# Substitutions in a minibinder against 7,8-dihydroneopterin aldolase

The target is bacterial 7,8-dihydroneopterin aldolase, an enzyme of folate synthesis. Its site combines a helical face with the exposed edge of a β-strand.

Target sequence: MDRPQALNTQRKREDRDVTIGTTGLKNLRVDCVVGVYDYERAAAQPVLFDIELDYDFAAAAGSDAIGDAIDYDRAATAVTALVQERQFALLESMAEAVAARLLDEMPPVQIVRLEIRKPQAVPAAAGAFVRVERTRV

Starting binder, 92 residues: MELIGQDPNVIFFLLEDNSKLHVLRNPDGTVAIVAIYRDGDDLVGKFLGNDLNFKDISIDEMVEYLSKKYPEADPEEIKEVLEEAKKIIESQ

A model of the two together, with the target as the first chain:
Amino acid sequence: MDRPQALNTQRKREDRDVTIGTTGLKNLRVDCVVGVYDYERAAAQPVLFDIELDYDFAAAAGSDAIGDAIDYDRAATAVTALVQERQFALLESMAEAVAARLLDEMPPVQIVRLEIRKPQAVPAAAGAFVRVERTRV
Amino acid sequence: MELIGQDPNVIFFLLEDNSKLHVLRNPDGTVAIVAIYRDGDDLVGKFLGNDLNFKDISIDEMVEYLSKKYPEADPEEIKEVLEEAKKIIESQ
Repeated sequence: MDRPQALNTQRKREDRDVTIGTTGLKNLRVDCVVGVYDYERAAAQPVLFDIELDYDFAAAAGSDAIGDAIDYDRAATAVTALVQERQFALLESMAEAVAARLLDEMPPVQIVRLEIRKPQAVPAAAGAFVRVERTRV
Repeated sequence: MELIGQDPNVIFFLLEDNSKLHVLRNPDGTVAIVAIYRDGDDLVGKFLGNDLNFKDISIDEMVEYLSKKYPEADPEEIKEVLEEAKKIIESQ
């Protein structure tokens, strides 16, 4: 018999561990207009996205149903459409908009972690980047 | 072509070459089309079109437009995607 004292049924029904998991995309490339300089406004450049989405896996793990899990294909598609349409000037503005869109379109997601890279922005370096973490408000 | 899933806003299709075509439903009733495919180590998202309206643009016209933007895909497969997407959208 193994019944820990922390499992007293009357007080513990809300004490179970939360099953937060992370899913996401690495190295999503979208060729899009971004930046403030005239040459940046005139032509698309490769932009790379790393996206992590935290949500409660309990419903998906219990049911093994696609409708209860976060679909990272949906995230790739939403990001692609948003950045192509908005042609952002700043990576910071892009990061805020992408994080907000992912939270809005995927209600189960509680935290978005996002890194956006412009590999061509600084020739002497491996590029420029922005990284954000946003929690559902 | 295979319908691999959908939610209220996006319909997901898998093509024979393992690329994907996703049909996004805009709030105004138009659609956007995104291709998802691999290029080396990259997963590529390519925006093919927006503001496409099945009421205003024939499927054959959409196929012609999309084939110019995504020539790697078979136009007959693009047509099948659009026909199935239209059917799904109009059934709701």

The binder's sheet lies across the target's helical surface from Asp73 to Glu85, and its fifth strand pairs with the target's Asn27 and Arg29. All structures and outcomes here are computed, with a prediction rather than an experiment deciding each comparison. Each design alters the current lead, the best binder so far, and is judged against it.

## His22Arg

Problem: What happens when His22, on the binder's third strand, becomes arginine?

Solution: The result is a large predicted loss. His22 rests against target Asp73 and hydrogen-bonds to Thr77, whereas the variant cannot be placed reliably. Arginine could in principle pair with aspartate, but may be too long for this space.

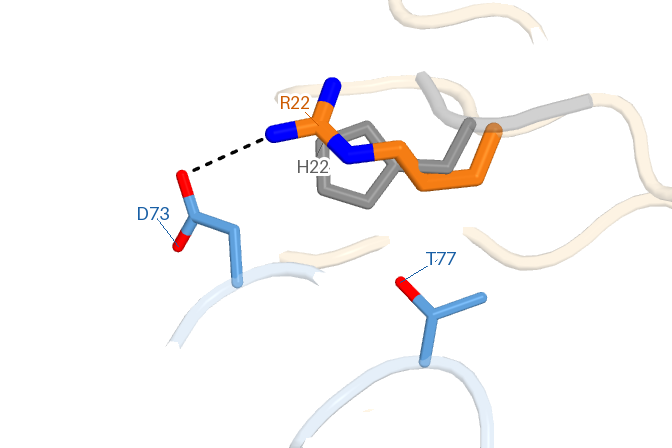
His22Arg near target Asp73 and Thr77, with the old side chain gray, the new one orange and target residues blue. Throughout, dashed lines are the polar contacts of just the one model drawn; some don't hold up in repeat predictions, and the text doesn't count them.

## Asp7Glu and Val34Glu

Problem: How does the binder fare with Asp7Glu on its first strand and Val34Glu on its fourth?

Solution: Together they bring a large predicted loss, with no dependable binding mode. In the current lead, Asp7 forms a salt bridge with target Arg74, and Val34 lies against Thr77 and Thr80. Burying a charge against those threonines could be costly, though this design cannot separate the substitutions.

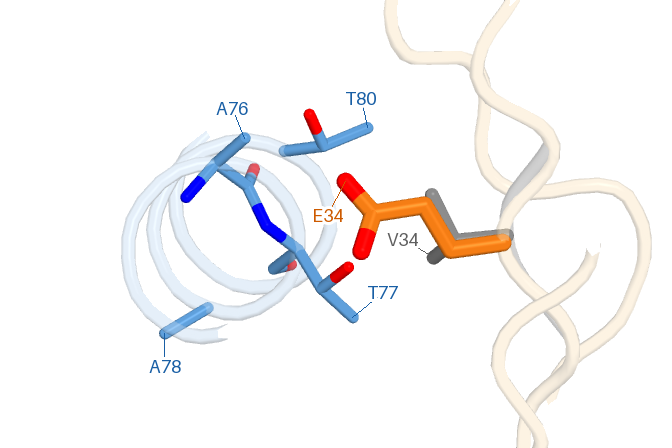
Val34Glu, overlaid on the earlier pose, near target Ala76, Thr77, Ala78 and Thr80.

## Asp7Glu and Asp39Glu

Problem: What if Asp7Glu is instead paired with Asp39Glu, on the fourth strand?

Solution: This is a predicted loss. The longer acids keep their salt bridges, Glu7 with target Arg74 and Glu39 with Arg29, but binder Phe12 loses contact with target Asp73. The extra length may shift the fit. Since Glu7 permits a defined complex here, Val34Glu looks the likelier cause of the previous collapse.

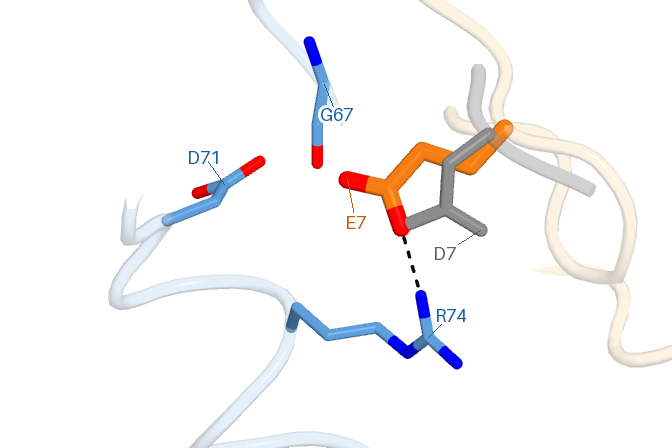
Asp7Glu beside target Gly67, Asp71 and Arg74.

## Asp7Tyr

Problem: What does an aromatic ring do at binder position 7?

Solution: Asp7Tyr leaves the prediction essentially unchanged. The salt bridge to target Arg74 disappears, while tyrosine lies against Arg74 and Asp71 and hydrogen-bonds to the latter. These contacts appear to compensate, so the position need not be charged.

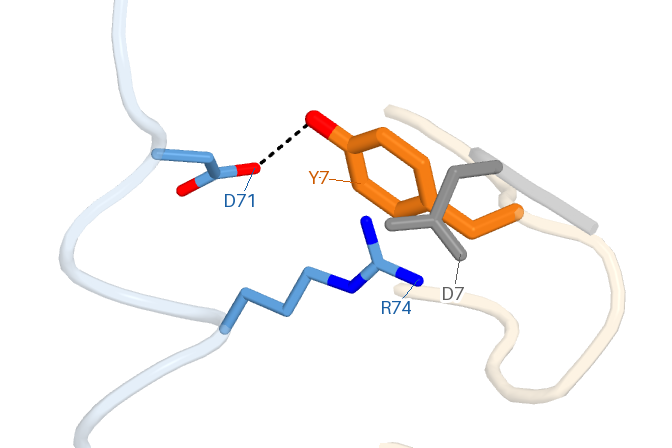
Asp7Tyr beside target Asp71 and Arg74.

## Ile36Leu

Problem: What follows when Ile36, on the fourth strand, becomes its isomer leucine?

Solution: A predicted gain makes this the current lead. Isoleucine touches target Ala76, while leucine also reaches Asp73, although binder Phe12 gives up its own contact there. Branching farther from the backbone seems to suit this stretch of helix.

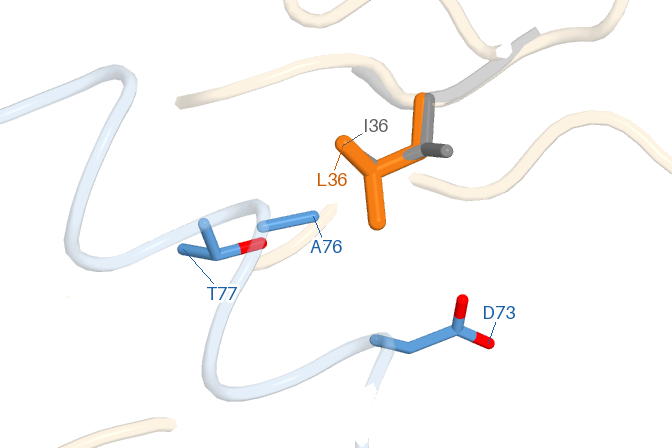
Ile36Leu near target Asp73, Ala76 and Thr77.

## Val34Gln and Leu43Asp

Problem: How do polar residues fare at Val34 and at Leu43, on the fifth strand?

Solution: Val34Gln with Leu43Asp gives a large predicted loss, and the binder's placement becomes uncertain. Val34 covers target Thr77 and Thr80. Leu43 nestles against target Leu25 and Leu28 while its backbone bonds to Asn27 and Arg29. Both substitutions remove nonpolar surface, so either could be responsible.

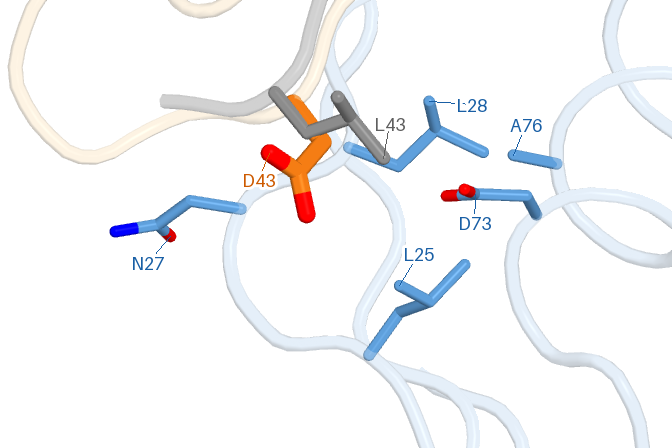
Leu43Asp, overlaid on the earlier pose, near target Leu25, Asn27 and Leu28.

## Phe47Leu

Problem: What is the effect of trading the fifth strand's Phe47 for leucine?

Solution: Phe47Leu yields a predicted gain and joins Leu36 in the current lead. The ring touches target Ala81 and Gln84, whereas leucine keeps the Gln84 contact and adds a hydrogen bond to it involving the backbone. The smaller residue may allow a closer approach, outweighing a new, potentially repulsive proximity between binder Asp51 and target Glu85.

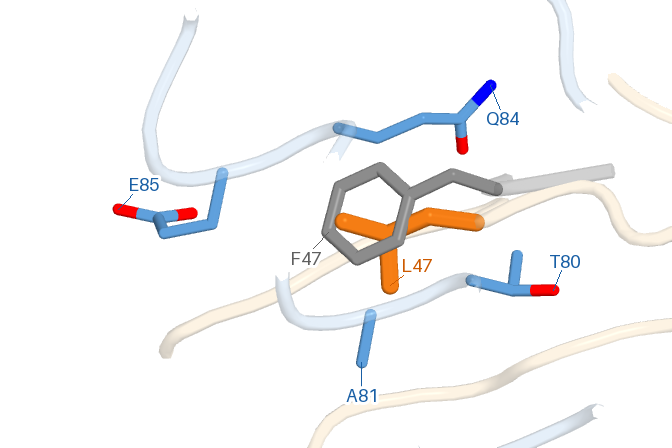
Phe47Leu near target Thr80, Ala81, Gln84 and Glu85.

## Val10Met

Problem: What happens when Val10, on the second strand, lengthens to methionine?

Solution: There is no clear predicted change, and the current lead stays. Valine touches only target Arg74, while methionine extends to Thr77, Ala78 and Glu105. Binder Phe12 also regains target Asp73, and Leu47 meets Ala81. The contacts do not explain why this wider coverage brings no benefit.

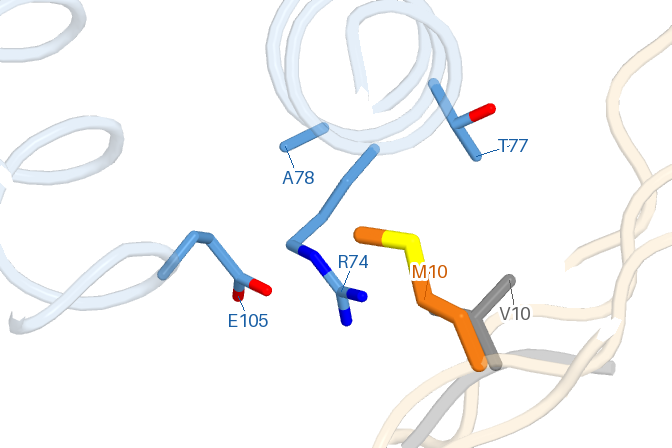
Val10Met among target Arg74, Thr77, Ala78 and Glu105.

## Gly45Leu and Lys46His

Problem: How does the fifth strand respond to Gly45Leu with Lys46His?

Solution: The predicted loss is large, leaving no trustworthy arrangement of the chains. Gly45 makes a backbone hydrogen bond with target Arg29, while Lys46 only grazes Thr80 and Gln84. A side chain at position 45 may obstruct strand pairing, though histidine could contribute.

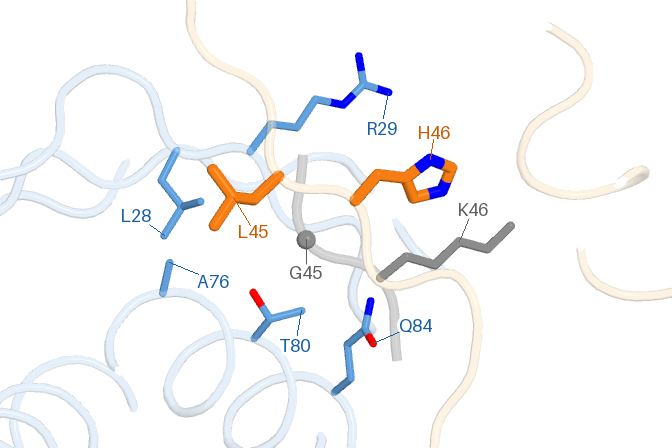
Gly45Leu and Lys46His near target Leu28, Arg29, Thr80 and Gln84.

## Asp39Glu

Problem: What does Asp39Glu do by itself?

Solution: The prediction holds about level, so Asp39 stays. Either acid forms the salt bridge with target Arg29, and moving binder Asp51 away from target Glu85 brings no evident reward. This points toward Glu7 in the earlier Asp7Glu and Asp39Glu loss, although the current lead has since changed.

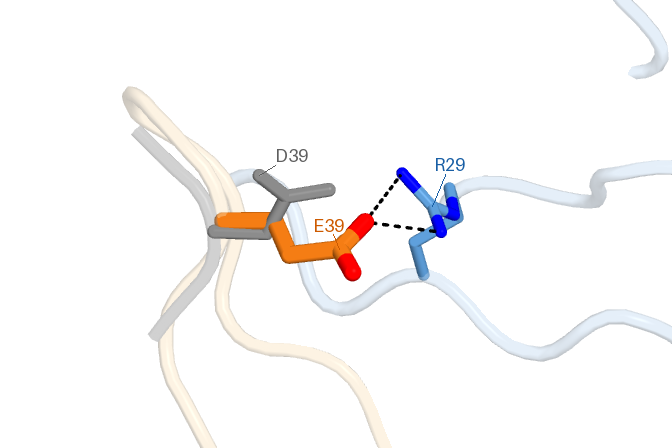
Asp39Glu beside target Arg29.

## Asp7Leu and Val10Met

Problem: What results from combining Asp7Leu with Val10Met?

Solution: The pair produces a predicted gain, and both enter the current lead. Leu7 replaces the salt bridge with nonpolar contact against target Arg74, and Met10 again spans Arg74, Thr77, Ala78 and Glu105. Binder Asn9 now hydrogen-bonds to target Glu105 and binder Phe12 meets Ile70 and Asp73, while binder His22 and Leu24 leave Thr77.

Val10Met alone is neutral, so the benefit appears to need Leu7, by itself or with methionine. The two may jointly cover the hydrocarbon portion of the arginine.

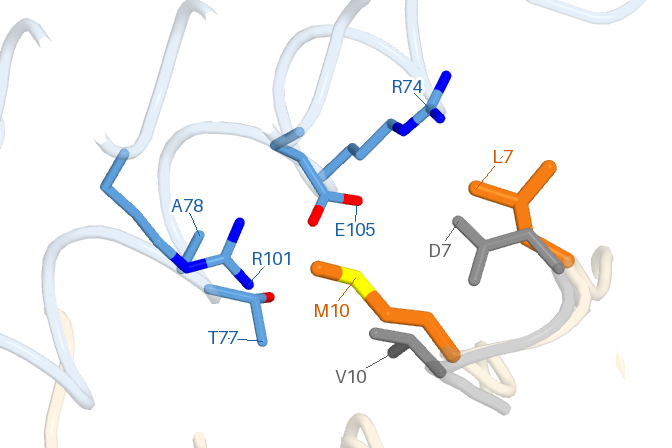
Asp7Leu and Val10Met near target Arg74, Thr77, Ala78, Arg101 and Glu105.

## Leu43Asn and Gly45Phe

Problem: What happens with both Leu43Asn and Gly45Phe on the pairing strand?

Solution: A large predicted loss follows, without a credible docking position. In the current lead, these positions supply backbone bonds to target Asn27 and Arg29, and Leu43 touches Leu28. Asparagine may weaken that nonpolar contact and phenylalanine may crowd the strands, but their shares are unknown.

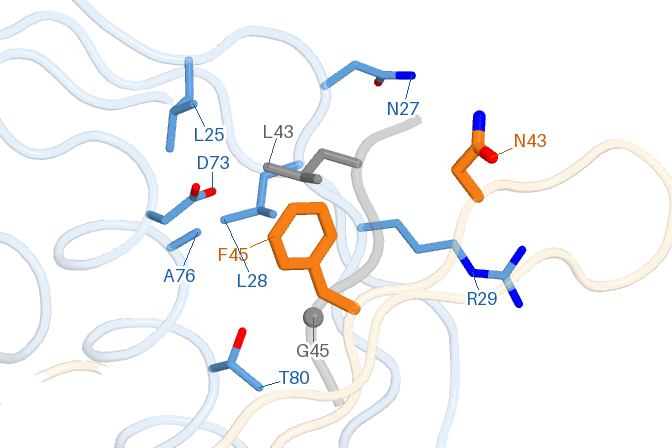
Leu43Asn and Gly45Phe near target Leu25, Asn27, Leu28 and Arg29.

## Leu7Ile and Asp41Ser

Problem: How does Leu7Ile fare alongside Asp41Ser, in the loop before the fifth strand?

Solution: They cause a large predicted loss, and the complex is no longer well defined. Leu7 rests on target Arg74, while Asp41 merely brushes Asn27. These modest contacts do not explain so severe a result, and neither substitution can be singled out.

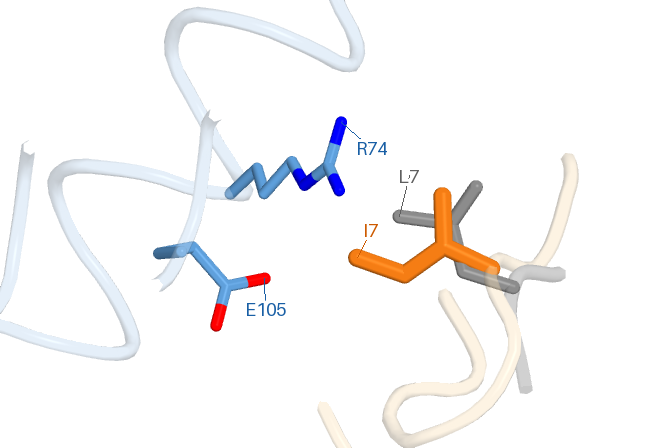
Leu7Ile, overlaid on the earlier pose, near target Arg74 and Glu105.

## Asp41Glu

Problem: What if the same loop residue becomes glutamate?

Solution: Asp41Glu is neutral in the prediction and is not kept. Both acids only skim target Asn27, so the added length seems to find little use, although binder His22 regains contact with target Thr77.

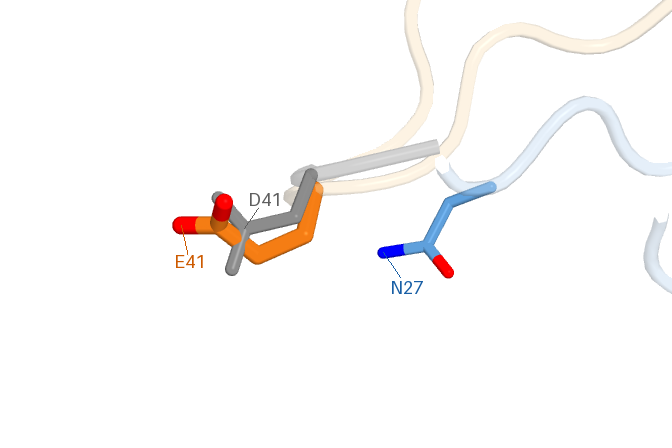
Asp41Glu beside target Asn27.

## Val44Glu

Problem: What does glutamate do in place of Val44, on the fifth strand?

Solution: It brings a large predicted loss, with no reliable placement. Val44 hardly touches target Arg29, so direct contacts offer little explanation. Valine favors β-strands and may support the pairing geometry of its neighbors, a role that a possible salt bridge would not replace.

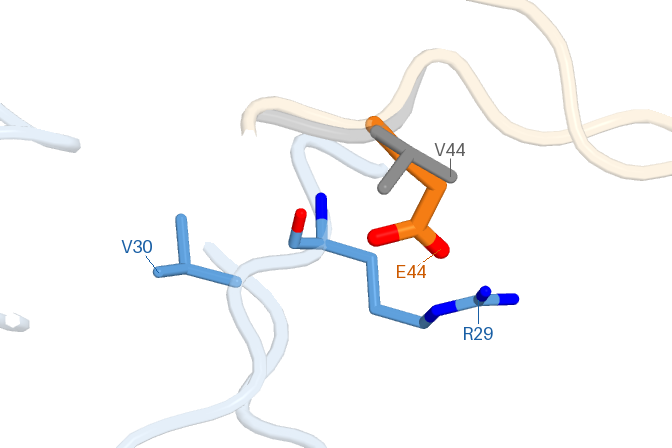
Val44Glu, overlaid on the earlier pose, near target Arg29 and Val30.

## Phe12Tyr and Gly45His

Problem: What comes of Phe12Tyr, on the second strand, together with Gly45His?

Solution: The design suffers a large predicted loss, and its binding mode is unresolved. Phe12 lies against target Ile70, Asp73 and Arg74, where an added hydroxyl might not fit. Gly45 bonds to the target Arg29 backbone. Every replacement of this glycine accompanies a large loss, suggesting limited room, but each comes with another substitution.

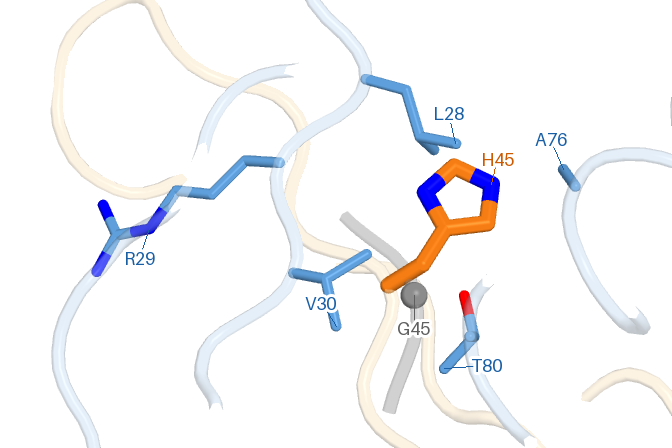
Gly45His near target Leu28, Arg29, Val30, Ala76 and Thr80.

## Leu43Ala

Problem: What happens when Leu43 is trimmed to alanine?

Solution: The outcome is a predicted loss. Ala43 keeps the backbone bond to target Arg29 but loses the one to Asn27, along with the Leu28 contact. Binder Asp42 also stops resting against Arg29, and binder His22 moves its hydrogen bond from target Asp73 to Thr77. Leucine's bulk probably helps hold the paired strands together.

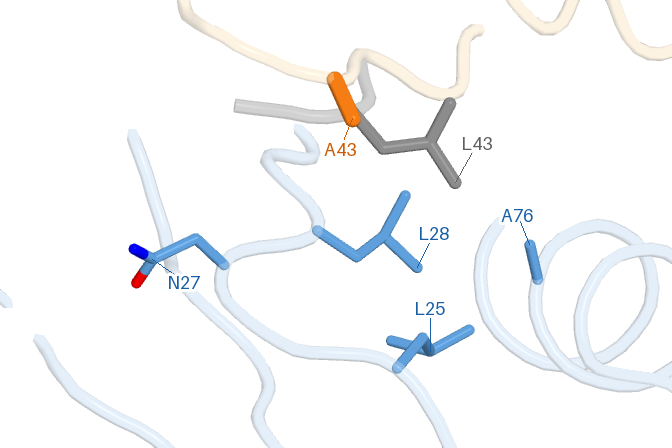
Leu43Ala near target Leu25, Asn27, Leu28 and Ala76.

## His22Asn

Problem: How does asparagine compare with histidine at binder position 22?

Solution: The two are about even in the prediction, so His22 stays. Histidine touches and hydrogen-bonds to target Asp73, while asparagine bonds to Thr77 instead. Given the earlier arginine result, compact polar residues seem to fit here, with either partner serving.

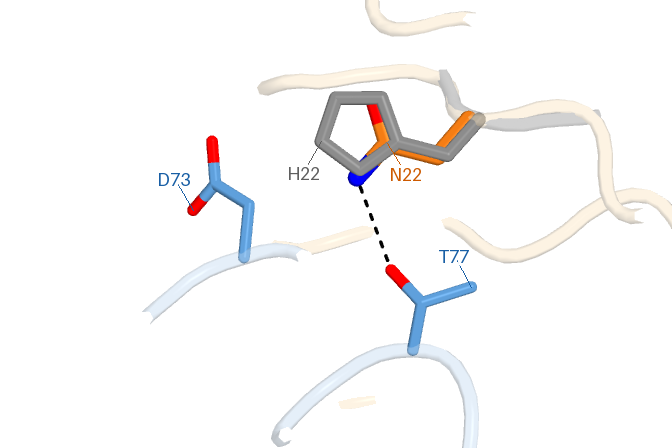
His22Asn near target Asp73 and Thr77.

## The final design

The best design carries Asp7Leu, Val10Met, Ile36Leu and Phe47Leu. It shows a large predicted gain over the starting binder, and its interface is modelled with confidence.

Final sequence: MELIGQLPNMIFFLLEDNSKLHVLRNPDGTVAIVALYRDGDDLVGKLLGNDLNFKDISIDEMVEYLSKKYPEADPEEIKEVLEEAKKIIESQ

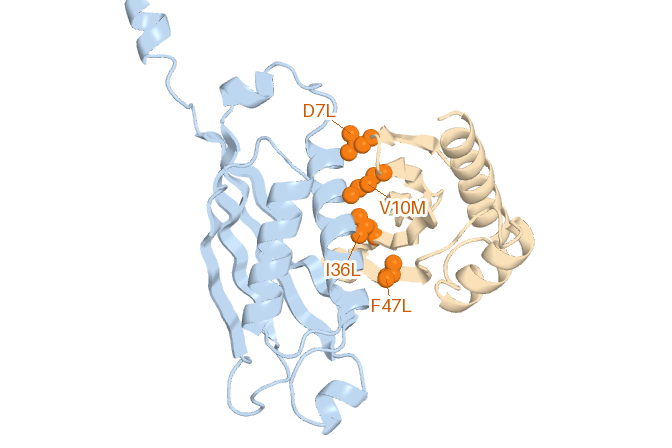
The whole final complex, with the target pale blue, the binder pale orange and side chains that differ from the start as orange spheres.

## What this target wants from a binder

At the target's strand edge, the predictions favor backbone pairing with Asn27 and Arg29 through binder positions 43 and 45. They favor leucine at 43 against target Leu28, valine at 44 and, less certainly, glycine at 45. Binder Asp39 and Asp42 pair with the charge of target Arg29, and glutamate also serves at 39.

On the helical face, the predictions favor mainly nonpolar binder side chains. Leu7, Met10 and Phe12 surround target Arg74, Val34 covers Thr77 and Thr80, Leu36 meets Asp73 and Ala76, and Leu47 meets Ala81 and Gln84. Polar contacts complete the surface: binder Lys20 and a compact residue at 22 near target Asp73 and Thr77, binder Asn9 with Glu105, and binder Asn50 with Glu85.

The predictions argue against arginine at 22, glutamate at 44 and alanine at 43. With evidence only from paired substitutions, they also discourage polar residues at 34 and 43, bulk at 45, and Leu7Ile with Asp41Ser. Extra contacts alone do not guarantee a predicted gain.